Designing an antibody against a plasmid stabilization protein

The surface this antibody covers is made of helical segments and neighbouring loops, where histidines and arginines lie among hydrophobic side chains. It belongs to a plasmid stabilization protein from Pseudomonadota. Every structure here is computer-generated, and every outcome is predicted from those structures rather than measured.

The target: MRFRQLRGAIRDLDEALVHYARIHATLVRSLADEVGVARQRIGEQPDAWHPLGAGLRRYVLRRFPYTIIYRADPEEIVIVAYAHQRRRPGFWRNRLRTDE

The starting antibody variable domains: VH: EVQLQQSGPELVQPGASVKISCKTSGYTFTKHAMHWVKQSHGKSLEWIGGIFPAFGITSYKQSFKDKATLTVDKSSSTAYMELNSLTSEDSAVYYCATEHRGYWGQGTLVTVSA VL: DILLTQSPAILSVSPGERVSFSCRASQSVSKYLHWFQQRINGSPRLLIEYAKDLASGIPSRFSGSGSGTDFTLTINSVESEDIADYYCQQDLGLPWTFGSGTKLEIK

The predicted pose of the binder on its target:
Amino acid sequence: MRFRQLRGAIRDLDEALVHYARIHATLVRSLADEVGVARQRIGEQPDAWHPLGAGLRRYVLRRFPYTIIYRADPEEIVIVAYAHQRRRPGFWRNRLRTDE
Amino acid sequence: EVQLQQSGPELVQPGASVKISCKTSGYTFTKHAMHWVKQSHGKSLEWIGGIFPAFGITSYKQSFKDKATLTVDKSSSTAYMELNSLTSEDSAVYYCATEHRGYWGQGTLVTVSA
Amino acid sequence: DILLTQSPAILSVSPGERVSFSCRASQSVSKYLHWFQQRINGSPRLLIEYAKDLASGIPSRFSGSGSGTDFTLTINSVESEDIADYYCQQDLGLPWTFGSGTKLEIK
């Protein structure tokens, strides 16, 4: 199963890693590790996680205030966002229209 | 709604210890850092340290490393700061604040009597 | 530690006047500069985060500008409820540091 990240999702994760670097370097590694495990789980079982409709699903991180928003397409998994709990719900919906 | 409720004021003797609590509600306590800040009378704010509850990871300003101890109780969503070996220099208002600084406790006045 | 220098220590203005608060950092803090209001007997209240982003629930008469080392908080038209101390704070790195504050007085 192939993964693709929209530009907005890449930006979301970069901003999160920079934020936690300002708190403690160990948190950067912890966040990166948890995202890696989450992506592995999504890749292994794309349909196991909470549905949002229209082919979208979410994976809620256990230890960080982020949710991975993704779409499971027939040949790939598209990461749409790493959504922080402070962000307004659905802030990432425009990304679907632009496929970025 | 997010609330940070701190324990009440403390009047203590020099050399004693005090433990200040910060009980939280309205957000996921374990997923966000909690910060502690000192404000001496008529003076600016000074960061003491922070704790990330999910991992128990702490950071301290160097001047507070031997003065303050930060802990949490995840089951009650409560953060604690213990101040040891109190002197008159420790008399201040102490605040807890959320990771993004948007919510602060009401402050806890600690007065160290001579 | 990154030193934040606020000037002046006291601003005294009439209602309706425009007022600006200055904060200078001893080294670049990029956009990681935040502004707080503290009324007498109150807790700090976040006004501006990341130099210029208005915090939730803060009136639009407050604004922030600057990047790097020189930052400004502006109240476009001062109201009597704005009587308070104002602090800048940086979190580019640890420890957090705060400016010494500027007291706003209303004539």

H: and L: mark the antibody's heavy and light chains, and unprefixed residues are the target's. Numbering is sequential along each chain. Each trial is made from, and compared with, the best design so far, called the template.

We begin with isoleucine in place of H:Phe52 and glutamine in place of L:Leu94. The phenylalanine, in CDR-H2, rests against Tyr20, Leu27 and Phe64, and the leucine, in CDR-L3, against Ile23. What is the effect on binding? Very unfavourable, by prediction. The model finds no reliable placement for this variant, and the trial cannot separate the two edits.

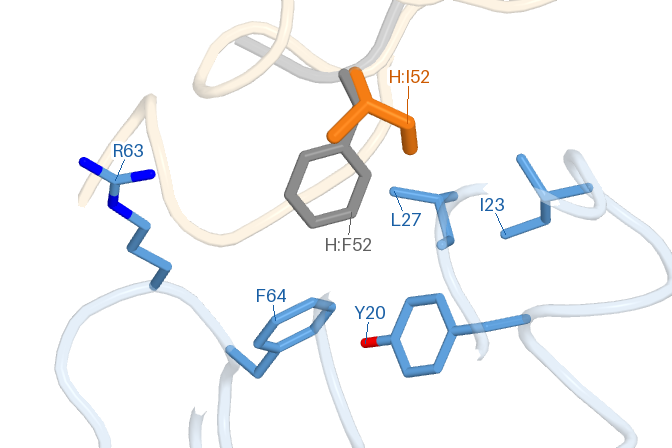
Isoleucine in place of H:Phe52 near Tyr20, Leu27 and Phe64, with the old side chain gray, the new one orange and target residues blue. Dashes in these pictures mark polar contacts in a single prediction; a bond that most other predictions lack is treated as absent in the text.

Now take leucine in place of the same H:Phe52, with proline in place of H:Glu99, a CDR-H3 residue that hydrogen-bonds to His19 and touches Ile23. Is the binder less effective? Yes, it is predicted to be far less so. Its position becomes uncertain. Losing the ring, losing the hydrogen bond or constraining the loop could each contribute.

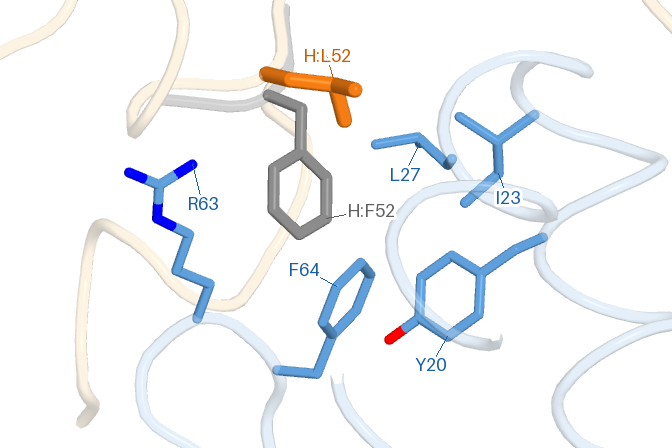
Leucine in place of H:Phe52, overlaid on the template's pose near Tyr20, Leu27 and Phe64.

H:His100 in CDR-H3 hydrogen-bonds to Arg86, and L:Tyr32 in CDR-L1 lies against Arg22. Would phenylalanine in place of H:His100, with methionine in place of L:Tyr32, beat the template? Probably not; it is computed to fall short. Phenylalanine meets Arg86 without the hydrogen bond, and methionine finds no lasting contact. H:Glu99 also leaves Ile23, and the framework residue L:Glu49 loses its salt bridge to Arg86. Either edit could be responsible.

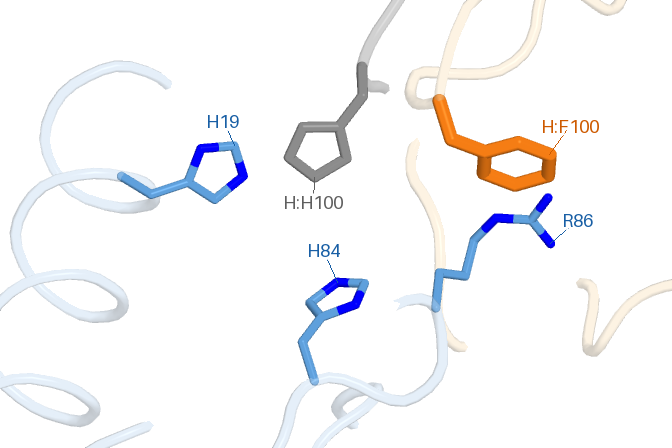
Phenylalanine in place of H:His100, with His19, His84 and Arg86.

Does tyrosine in place of H:Glu99, the partner of His19, push affinity up or down? Predicted affinity goes far down. No dependable arrangement emerges, but a bulky ring is plausibly a poor substitute for a carboxylate bonded to histidine.

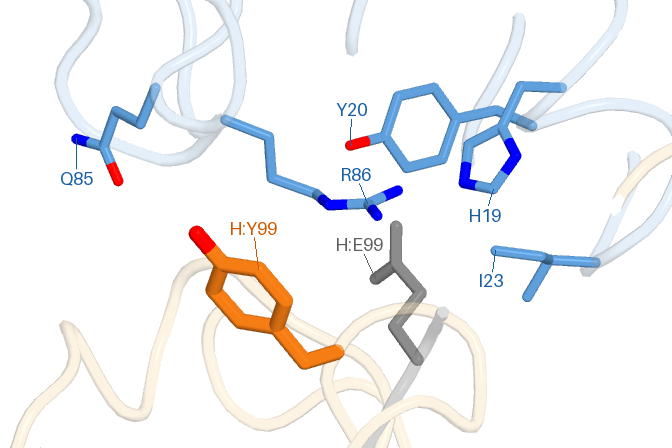
Tyrosine in place of H:Glu99, overlaid on the template's pose near His19, Ile23 and Arg86.

L:Asp91 in CDR-L3 holds Arg22 through a salt bridge and a backbone hydrogen bond. Does asparagine in place of L:Asp91 improve or spoil binding? It is expected to spoil it badly. The new contacts cannot be trusted, but asparagine keeps nearly the same shape, so the lost negative charge is the likely cause.

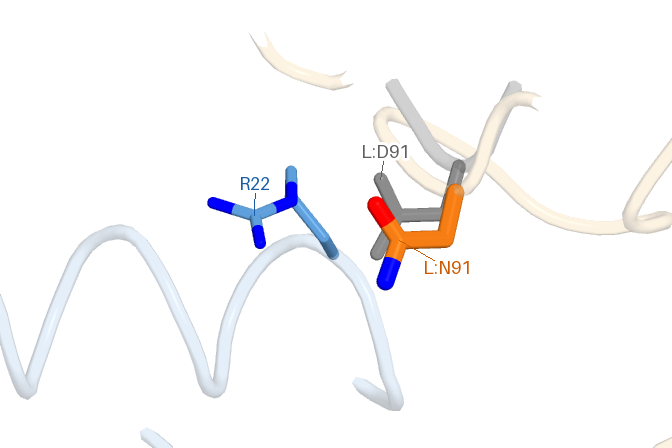
Asparagine in place of L:Asp91, superimposed on the template's pose beside Arg22.

With valine in place of H:Ala54, which touches Arg63 from CDR-H2, is binding tightened or loosened? Loosened, the model suggests. Valine still touches Arg63, and H:Ser59 even gains a hydrogen bond to the Ile23 backbone, so the contacts do not explain the decline.

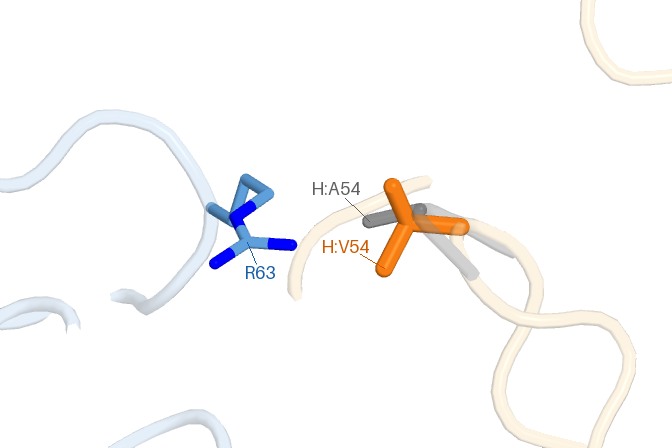
Valine in place of H:Ala54, beside Arg63.

Next door, H:Phe55 nestles among Leu27, Ser30, Arg63 and Phe64. How would you characterise tryptophan in place of H:Phe55? Unfavourable: predicted binding suffers. The variant has no clear docking position; perhaps the double ring is too large here.

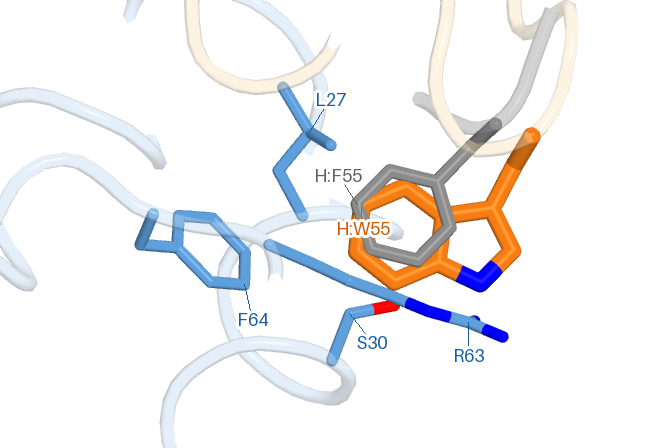
Tryptophan in place of H:Phe55, with Leu27, Ser30, Arg63 and Phe64.

Does phenylalanine in place of L:Asp91, the salt-bridge partner of Arg22, make the binder less effective? Yes, much less, as computed. The complex cannot be modelled with confidence. Neither an amide nor a ring has stood in for aspartate, which again points to charge.

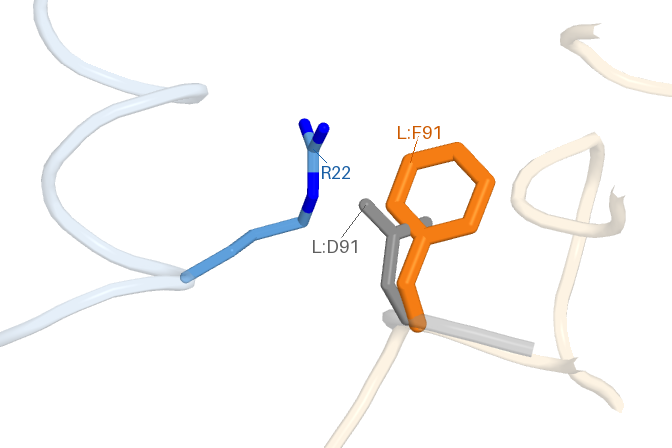
Phenylalanine in place of L:Asp91, overlaid on the template's pose beside Arg22.

Consider serine in place of H:Thr28, which grazes Gln85 from CDR-H1, with leucine in place of H:Phe55, the ring against Leu27, Ser30, Arg63 and Phe64. If built, would this beat the template? Most likely, yes: predicted binding improves, and both edits enter the template. Serine still only brushes Gln85, leucine keeps just the Arg63 contact, and the L:Glu49 salt bridge disappears. These contacts do not account for the gain, and neither edit can claim it alone.

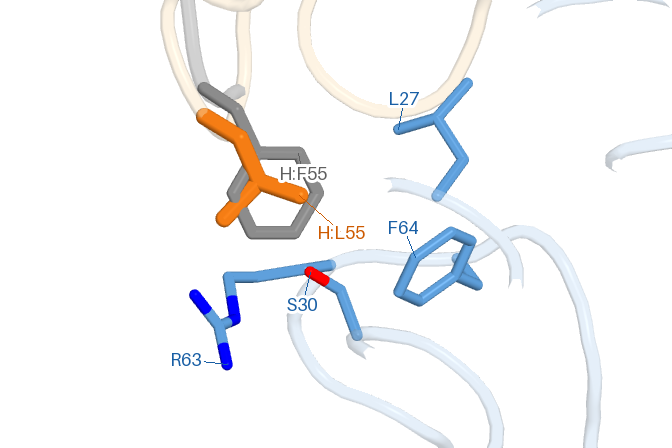
Leucine in place of H:Phe55, with Leu27, Ser30, Arg63 and Phe64.

Which way would you expect affinity to move with glutamine in place of H:Leu55, which leans on Arg63? Sharply down, in the model. Glutamine touches Leu27 and hydrogen-bonds to the Arg63 backbone, and the L:Glu49 salt bridge returns, while H:Glu99 loses Ile23. The new bonds may not repay the cost of taking an amide out of water beside hydrophobic residues.

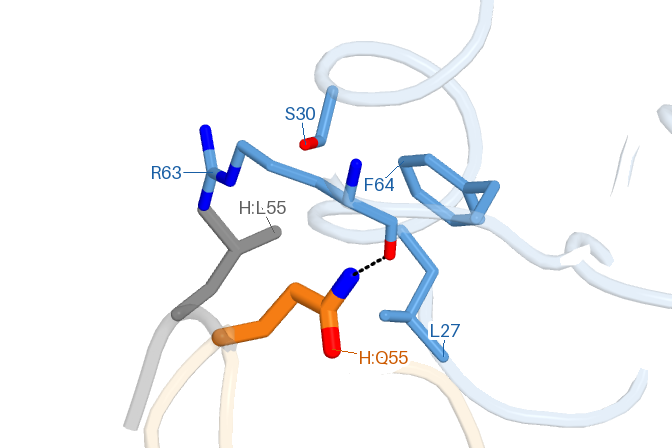
Glutamine in place of H:Leu55, with Leu27, Ser30, Arg63 and Phe64.

Try tyrosine in place of H:Leu55, against Arg63, with methionine in place of L:Leu92, a CDR-L3 residue that just reaches Arg22. Does the pair improve or spoil binding? It is predicted to spoil it severely. No convincing pose results. Tyrosine's bulk and hydroxyl may be unwelcome, but methionine could share the blame.

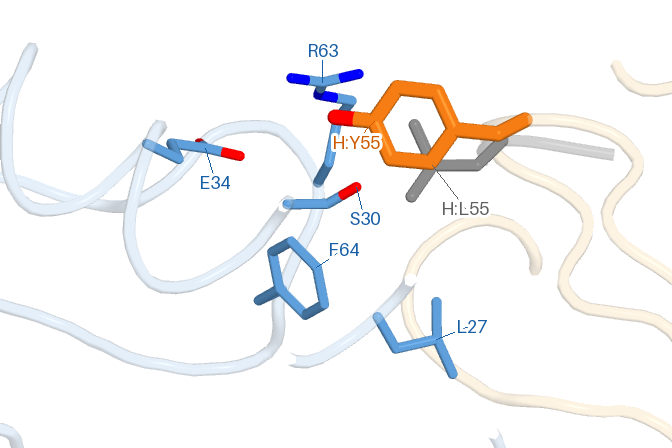
Tyrosine in place of H:Leu55, superimposed on the template's pose near Leu27, Glu34, Arg63 and Phe64.

H:His100 sits against Arg86, and L:Leu94 against Ile23. With tyrosine in place of H:His100 and methionine in place of L:Leu94, is binding tightened or loosened? Greatly loosened, by prediction, and the geometry is unresolved. Both variants with a larger ring at H:100 have lost ground, though each carried another edit.

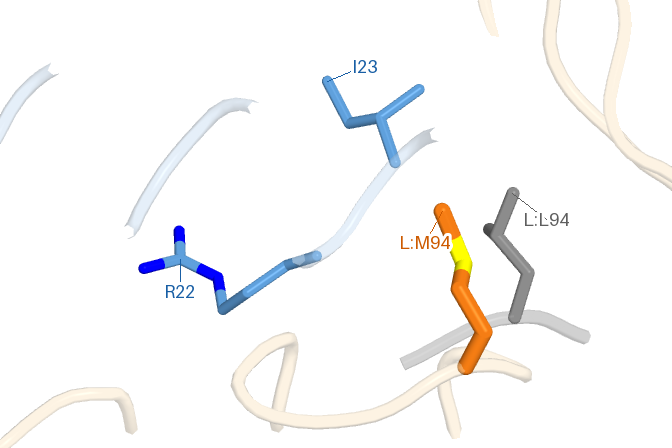
Methionine in place of L:Leu94, beside Arg22 and Ile23.

What is the effect of glutamine in place of L:Leu94, the neighbour of Ile23, on its own? Favourable: computed binding improves, and this becomes the template. Glutamine hydrogen-bonds to the backbone of Arg22 and Ile23, H:Ser59 bonds to the Ile23 backbone, and L:Glu49 regains Arg86. The target's helix ends here, probably leaving backbone carbonyls available to an amide. In hindsight, isoleucine at H:52 is the likelier culprit in the first trial, although the template has since changed.

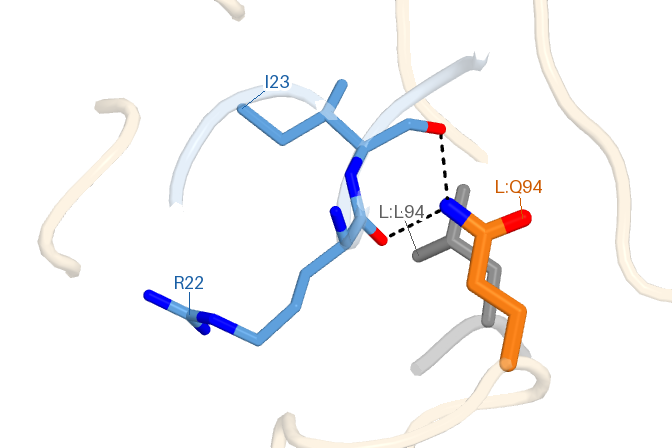
Glutamine in place of L:Leu94, beside Arg22 and Ile23.

Does leucine in place of H:Ala54, in contact with Arg63, leave the binder less effective? Yes, the predicted loss is large. Leucine meets Arg63, but H:Leu55 no longer does. Since valine also fared worse than alanine, room here seems limited.

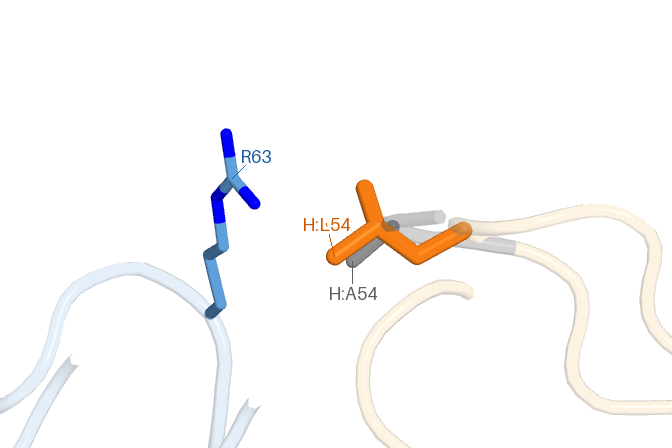
Leucine in place of H:Ala54, beside Arg63.

Would a variant with valine in place of L:Tyr32, the ring against Arg22, beat the template? Probably not; it is expected to fall far short. Valine scarcely reaches Arg22, and L:Asp91 loses its salt bridge. The ring may hold the arginine in position, which would also fit the earlier setback involving methionine here.

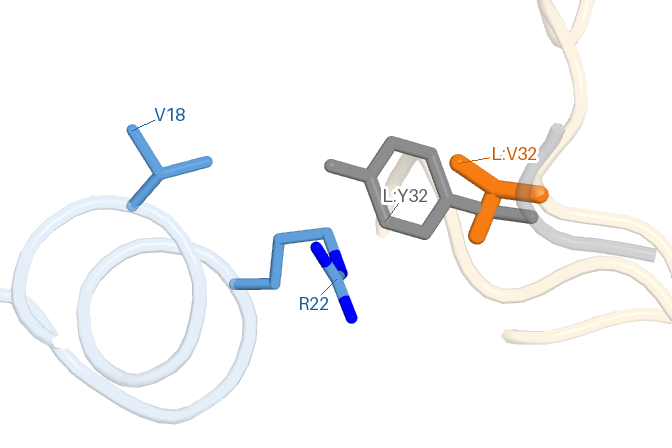
Valine in place of L:Tyr32, with Val18 and Arg22.

H:Leu55 touches Arg63, while L:Gln94 bonds to the backbone of Arg22 and Ile23. Do phenylalanine in place of H:Leu55 and methionine in place of L:Gln94 push affinity up or down? Down, as modelled. Phenylalanine recovers Leu27, Ser30 and Phe64, and methionine rests on Ile23, but the hydrogen bonds from L:Gln94 and H:Ser59 are gone. Their loss may outweigh the added packing, though the edits are not separated.

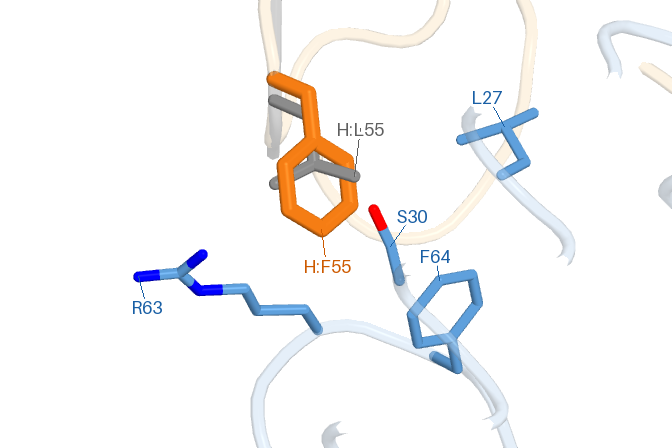
Phenylalanine in place of H:Leu55, with Leu27, Ser30, Arg63 and Phe64.

The best design overall carries serine in place of H:Thr28, leucine in place of H:Phe55 and glutamine in place of L:Leu94. It is predicted to bind far better than the start, with moderate confidence in the modelled interface.

Its sequence: VH: EVQLQQSGPELVQPGASVKISCKTSGYSFTKHAMHWVKQSHGKSLEWIGGIFPALGITSYKQSFKDKATLTVDKSSSTAYMELNSLTSEDSAVYYCATEHRGYWGQGTLVTVSA VL: DILLTQSPAILSVSPGERVSFSCRASQSVSKYLHWFQQRINGSPRLLIEYAKDLASGIPSRFSGSGSGTDFTLTINSVESEDIADYYCQQDLGQPWTFGSGTKLEIK

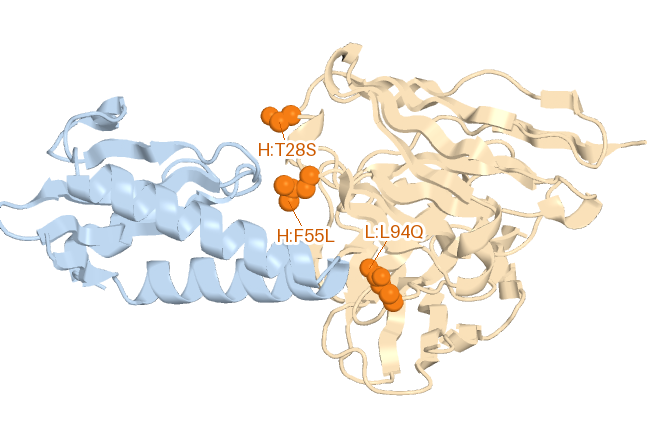
The final complex, with the target pale blue, the antibody pale orange and the changed side chains as orange spheres.

What, then, does this target want? Around Arg22 and Ile23, the predictions favour a negative charge at L:91, an aromatic ring at L:32 and an amide at L:94 that reaches the target's backbone, accompanied by H:Ser59. They favour keeping H:Glu99 against His19 and, on the weaker evidence of paired edits, H:His100 against Arg86 and H:Phe52 against Leu27 and Phe64. Beside Arg63, they prefer a small residue at H:54 and a moderately sized hydrophobic one at H:55, though leucine's gain came together with H:Ser28.

Other contacts were never edited: H:Lys31 and H:His32 on the loop around Pro65, H:Ile57 on His24, Thr26 and Leu27, L:Glu49 on Arg86, and L:Trp96 on Ile23. The predictions argue against removing the acids at L:91 and H:99, shrinking L:Tyr32, enlarging H:Ala54, or putting a polar or very bulky side chain at H:55, even where such an edit adds a hydrogen bond.